# Mutating a minibinder against a DinB-like protein

The starting design is an 89-residue helical minibinder that rests mainly its second and fourth helices against a DinB-like domain-containing protein from Cytophagales.

Starting design: GDDDDDRDELLREAMRIMSRLERSHRDGSDDIFDAFLEAADFFDDAFAAFFNDDDPPLHEFVNSPLFAPLAAAFAALVDDFFRRRRRRR

Target: MMLANLIDELGEVFEGEPWYGVSVLDSLNQLPPEVLNYKPYAAGHSVAFLLKHMLSWRIFVLEKLKENEAYAIELNSSADWDKELVIGDEEEWQQLVEAFKHSQQELISLLGKKREEYLERQVPGKAYNYGYLLRGILYHDIYHLGQIRLTWKMAEQELAGRS

In silico complex, binder last:
Amino acid sequence: MMLANLIDELGEVFEGEPWYGVSVLDSLNQLPPEVLNYKPYAAGHSVAFLLKHMLSWRIFVLEKLKENEAYAIELNSSADWDKELVIGDEEEWQQLVEAFKHSQQELISLLGKKREEYLERQVPGKAYNYGYLLRGILYHDIYHLGQIRLTWKMAEQELAGRS
Amino acid sequence: GDDDDDRDELLREAMRIMSRLERSHRDGSDDIFDAFLEAADFFDDAFAAFFNDDDPPLHEFVNSPLFAPLAAAFAALVDDFFRRRRRRR
């Protein structure tokens, strides 16, 4: 995949008008406070929990782009899934959203300094290259945005049933 | 080989899951949430394998050219369900 196309897709998914629906940023800006901590009966993943998970793996990508071989996320640890996360107020939510937006700015900045051949470079400590990793984080964001919107819909139905 | 058979089984399971989701979405709310939850369970496992280089059949499936379109189709179906558009223009 051409690096320029990948950068364009990362931007489109984050703040553009992707063909499959709404951007990550548009969804985050529309989320009402009352749904942020709601956990679906079967899944147990709140919107806040999902966004923090997405941010954790974006940070993993950023650290690998900075050639940090030692950086790792232990699966099922709080670094992977912050299971105790509860958003207590609007300021706390906006801090998480701003951290996510900053991760996007840094991601695009770092990728803009790379040449096309960088995509074939092996990620330090992994059996895959950067092309694989970046396609992965692109689809990871798309998929988890789907989960965020599903969780939001379920929360609305739960809240409507309570009124 | 055995790895090819496992990958093919995962692909067939992914296609079955997406077919159920598409039908439930088209037909309304009969079991739409259960269909979404089944898809979420499958794709959560696939992404866990993606980043960790473990579970070889699942890792090979997420590397296939079909994984990314299926993940995008999931997002598109969720978005369309959420937006509740009466007509598509």
């Amino acid at each position: 995949m051409m690096l320029a196309n990948l950068i364009d897709e990362l931007g489109e998914v984050f703040e553009g008008e992707p063909w499959y629906g709404v951007s990550v940023l548009d969804s985050l800006n529309q989320l009402p406070p009352e749904v942020l901590n709601y956990k679906p009966y079967a899944a147990g993943h709140s919107v806040a929990f999902l966004l923090k998970h997405m941010l954790s793996w974006r940070i993993f990508v950023l650290e690998k782009l900075k050639e940090n071989e030692a950086y790792a996320i232990e699966l099922n640890s709080s670094a992977d899934w912050d299971k105790e996360l509860v958003i207590g107020d609007e300021e706390e939510w906006q801090q998480l959203v701003e951290a996510f937006k900053h991760s996007q700015q840094e991601l695009i900045s770092l990728l803009g300094k790379k040449r096309e051949e960088y995509l074939e470079r092996q990620v330090p400590g992994k059996a895959y290259n950067y092309g694989y990793l970046l396609r992965g984080i692109l689809y990871h964001d798309i998929y988890h945005l789907g989960q965020i919107r599903l969780t939001w819909k379920m929360a609305e139905q739960e809240l409507a049933g309570r009124s | 080989g055995d790895d090819d058979d496992d990958r093919d089984e995962l692909l067939r399971e992914a296609m079955r899951i997406m077919s159920r989701l598409e039908r439930s979405h088209r037909d309304g709310s009969d079991d739409i949430f259960d269909a979404f939850l089944e898809a979420a369970d499958f794709f959560d496992d696939a992404f866990a394998a993606f980043f960790n280089d473990d579970d070889p059949p699942l890792h090979e499936f997420v590397n296939s050219p079909l994984f990314a379109p299926l993940a995008a189709a999931f997002a598109a179906l969720v978005d369309d369900f959420f937006r509740r558009r009466r007509r598509r223009r």

On binder helix 2, Phe43, Asp44 and Phe47 surround target Tyr143, while Phe51 reaches target Trp57 and His140. Helix 4 covers target Trp19, Tyr20 and Gly146, and its Asp79 forms a salt bridge with target Arg149. All structures are predicted, and every binding outcome is computed from their interfaces rather than measured. Mutations always refer to the binder.

## Mutant 1

What do A39L, F43L and D44E do in helix 2?

Prediction: The modelled interface deteriorates, so the starting design stays. All three original residues touch target Tyr143, and Asp44 hydrogen-bonds to it and to target Gln147. The mutant has no reliable placement. Losing a ring or lengthening the acid may spoil the fit, but neither is tested alone.

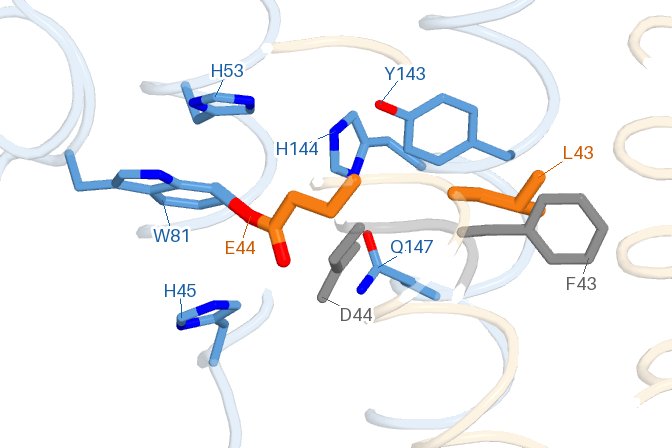
D44E and F43L near target Tyr143, His144 and Gln147, with old side chains gray, new ones orange and target residues blue. Here and below, any dashes link polar atoms that lie close in one sampled model; some don't hold up in repeat predictions, and the text doesn't count them.

## Mutant 2

How does helix 2 respond to F47L and F51M?

Prediction: The pair underperforms in silico and is dropped. Phe47 lies against target Tyr139, His140 and Tyr143, and Phe51 against target Trp57 and His140. No convincing pose emerges without them, suggesting that this aromatic surface prefers rings to flexible hydrophobic chains.

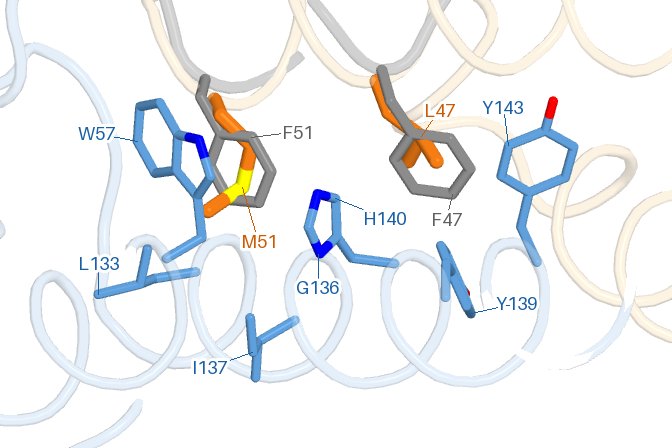
F47L and F51M beside target Trp57, Tyr139, His140 and Tyr143.

## Mutant 3

What follows from N52K in helix 2 and H59V in helix 3?

Prediction: The ranking is essentially unchanged, and neither is kept. Lysine meets target Leu75 as asparagine does, and valine, like histidine, only grazes target Tyr132.

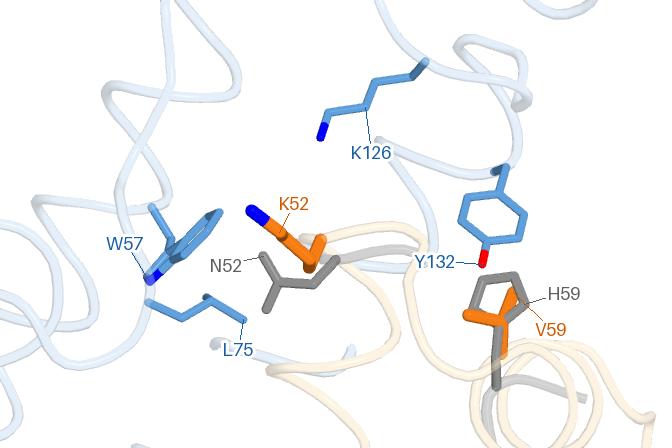
N52K and H59V with target Trp57, Leu75 and Tyr132.

## Mutant 4

How do F33E in helix 2 and A76I in helix 4 fare?

Prediction: This mutant ranks higher and becomes the best design so far. Glu33 gives up phenylalanine's packing, only brushing target Met154 and Gln157, though its charge may suit nearby target Lys153. The larger Ile76 reaches target Trp19 as well as Tyr20. Either mutation could be responsible.

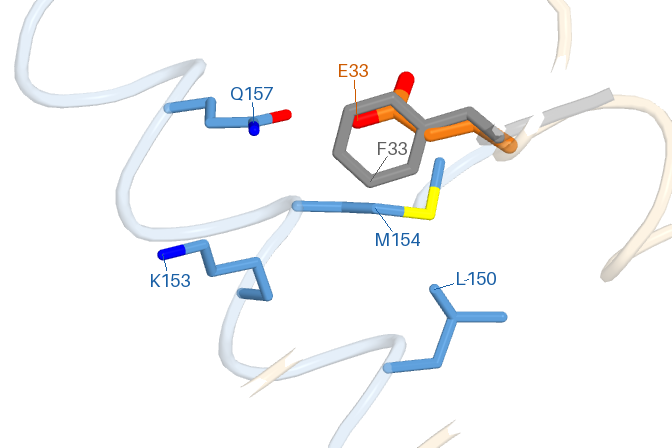
F33E near target Leu150, Lys153, Met154 and Gln157.

## Mutant 5

What does H59F do in helix 3?

Prediction: It brings a predicted loss and is discarded. In the best design so far, His59 hydrogen-bonds to target Tyr132 and rests against it. Phenylalanine cannot make that bond and its larger ring may fit poorly, although the mutant's pose is too uncertain to tell.

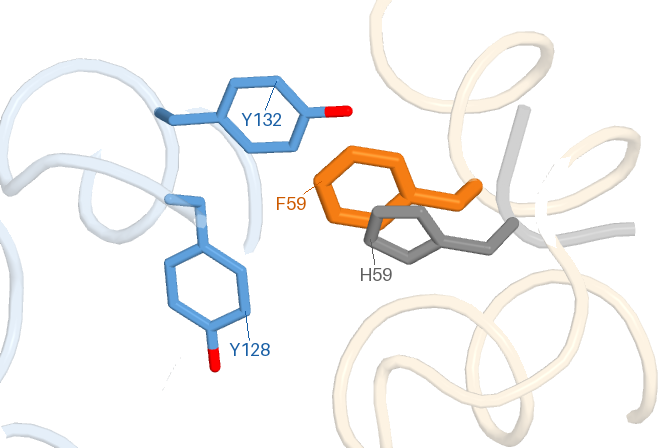
H59F beside target Tyr128 and Tyr132.

## Mutant 6

What happens with N52F, at the end of helix 2?

Prediction: The modelled interface improves, and Phe52 is carried forward. Asparagine touches target Trp57 and Leu75; the ring keeps both and adds target Ile73 and Glu74, plausibly burying more of that loop.

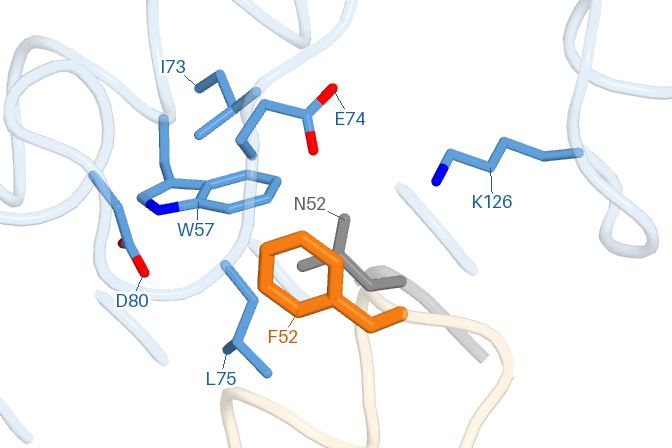
N52F with target Trp57, Ile73, Glu74 and Leu75.

## Mutant 7

Where do F52E and the reversion I76A leave the design?

Prediction: It ranks about level, so Phe52 and Ile76 stay. Glu52 retains only target Leu75, while Ala76 still meets target Trp19 and Tyr20. Neither large side chain seems essential, and the contacts do not explain why the lost packing costs so little.

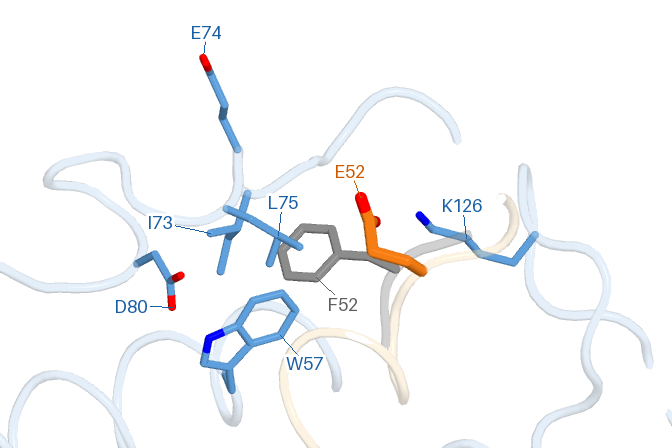
F52E near target Trp57, Leu75 and Lys126.

## Mutant 8

What comes of A40V in helix 2 and A75V in helix 4?

Prediction: The result is a predicted gain, and both are kept. Each alanine only skims the target. Val40 sits against target Gln147 with a backbone hydrogen bond to target Tyr143, and Val75 presses on target Tyr20 and Ile142. The valines probably fill spare room, though contacts also shift elsewhere.

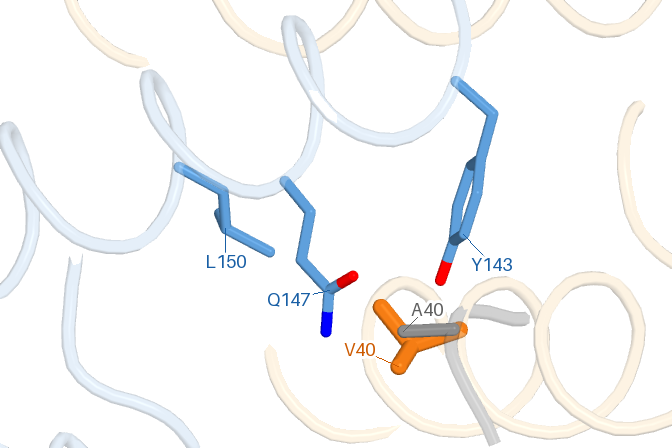
A40V beside target Tyr143, Gln147 and Leu150.

## Mutant 9

How does H59I compare with the best design so far?

Prediction: It outperforms that design in silico and replaces it. Isoleucine keeps histidine's contact with target Tyr132 and adds target Tyr128. Shape seems to matter more than hydrophobicity alone: valine may be too short, and phenylalanine too bulky.

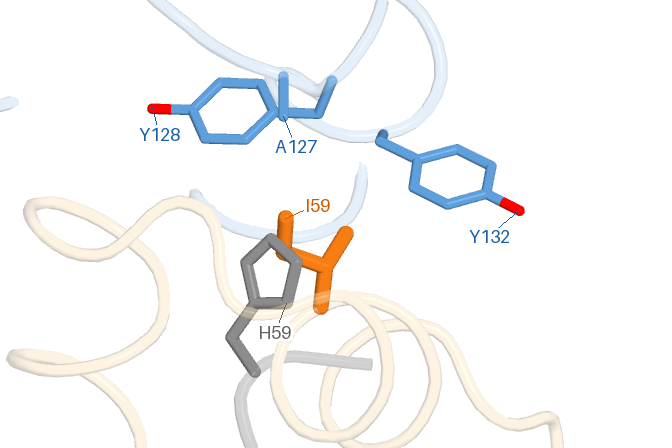
H59I with target Ala127, Tyr128 and Tyr132.

## Mutant 10

What is the effect of F51R in helix 2 with F82Y in helix 4?

Prediction: A large predicted loss rules the pair out, and no dependable pose remains. Phe51 nestles against target Trp57, Ile137 and His140, and Phe82 against target Leu150, Lys153 and Gln157. Burying arginine's charge is a likely cost, but tyrosine's hydroxyl could contribute.

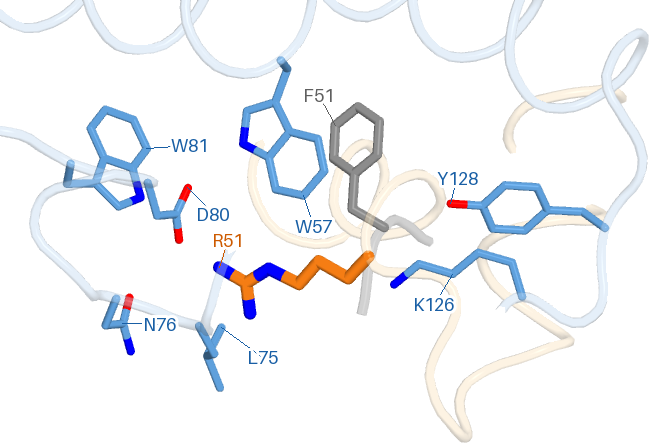
F51R laid onto the earlier design's pose, near target Trp57, Leu75, Asp80 and Tyr128.

## Mutant 11

What does the charge reversal R83E do in helix 4?

Prediction: The ranking holds steady, and Arg83 stays. Neither side chain makes lasting contact with the target, which may explain the indifference.

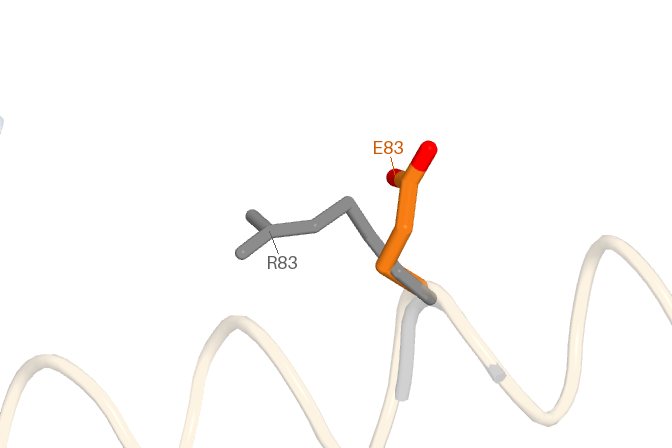
R83E, with no target residue close enough to draw.

## Mutant 12

How do F36I in helix 2 and A71G and D79A in helix 4 play out?

Prediction: The modelled interface deteriorates sharply, and none is kept. Ile36 still meets target Leu150, but Gly71 loses alanine's contacts with target Ile142 and Tyr143, Ala79 forfeits the salt bridge to target Arg149, and the binder shifts. Glycine may also loosen the helix; the causes cannot be separated.

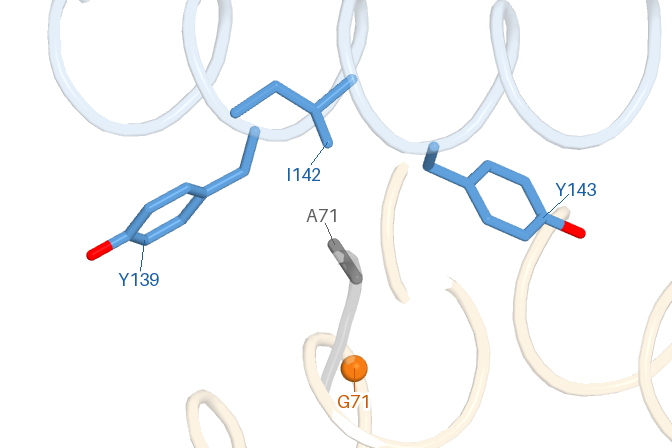
A71G beside target Tyr139, Ile142 and Tyr143.

## Mutant 13

What does F51L do by itself?

Prediction: It ranks lower, so Phe51 remains. Leucine keeps target Trp57 and makes backbone hydrogen bonds to target Lys126 and Tyr128, but loses target Ile137 and His140. This site appears to favor the ring's reach, consistent with the methionine and arginine mutants.

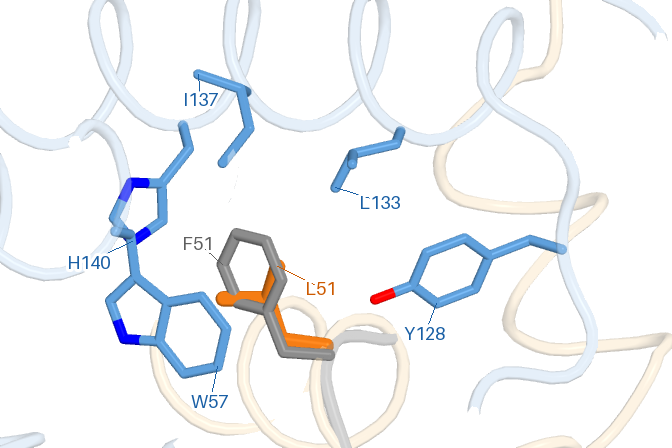
F51L with target Trp57, Tyr128, Ile137 and His140.

## Mutant 14

What results from P69R and F81Y in helix 4?

Prediction: The pair ranks higher and is adopted. Neither position holds a steady target contact before or after, although binder Asn63 now meets target Arg135. Replacing proline might alter the helix, but direct contacts do not explain the gain.

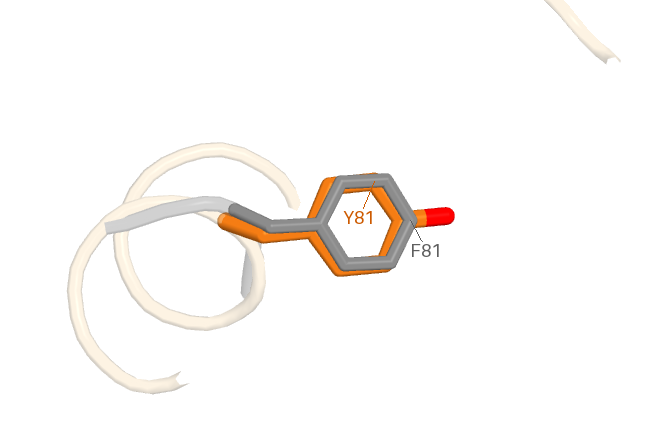
F81Y, with no target residue within drawing range.

## Mutant 15

How does A48E in helix 2 fare?

Prediction: The design performs about the same in silico, and Ala48 stays. Glutamate reaches target Leu75, which alanine does not, but a charged group beside leucine probably offers little.

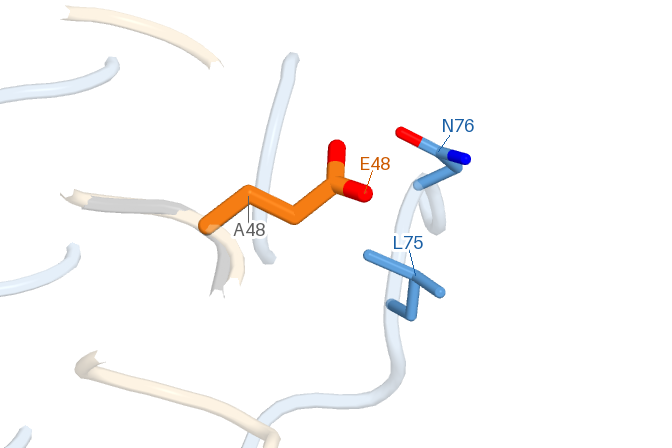
A48E near target Leu75 and Asn76.

## Mutant 16

What about G1S at the N-terminus, D6R in helix 1 and D53R in the loop after helix 2?

Prediction: Together they give a predicted gain and are kept. None of the old or new residues steadily touches the target, so contacts offer no explanation. Reducing the binder's negative charge is one possibility.

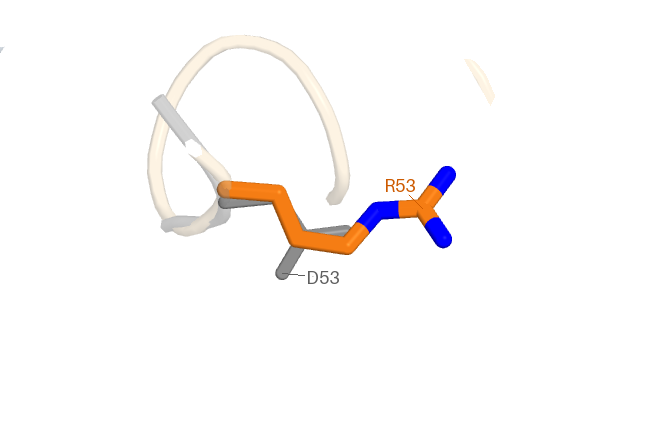
D53R, with no target residue near enough to show.

## What the predictions favor

Mutant 16 is the overall best, ranking far above the start with a confidently predicted interface. It carries G1S, D6R, F33E, A40V, N52F, D53R, H59I, P69R, A75V, A76I and F81Y.

Final design: SDDDDRRDELLREAMRIMSRLERSHRDGSDDIEDAFLEAVDFFDDAFAAFFFRDDPPLIEFVNSPLFARLAAAFVILVDDYFRRRRRRR

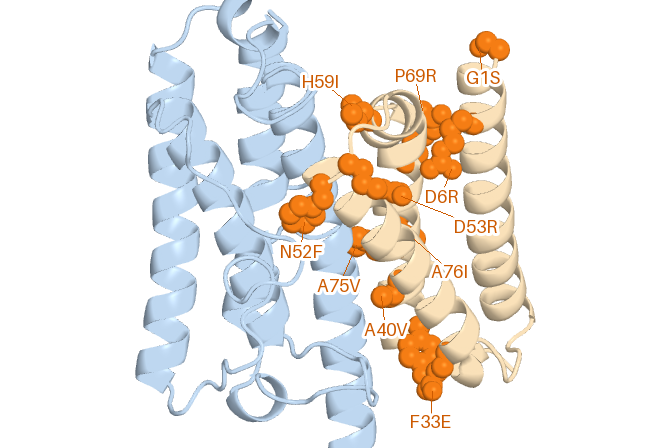
The final complex, with the target pale blue, the binder pale orange and side chains that differ from the start as orange spheres.

The predictions favor an aromatic face on binder helix 2: Phe43 and Phe47 at target Tyr143, supported by a hydrogen bond from Asp44, and, most clearly, Phe51 at target Trp57 and His140. Phe52 beats asparagine at a fairly tolerant position, while Ile59 suits target Tyr128 and Tyr132. Compact hydrophobic residues fit the close approaches at binder positions 40, 71 and 75, and Asp79 supplies an acid for target Arg149.

They disfavor leucine at binder position 51 and phenylalanine at 59. Combined mutations also caution, less specifically, against placing charge at 51, removing the rings at 43 and 47, lengthening Asp44, putting glycine at 71 or giving up the salt bridge.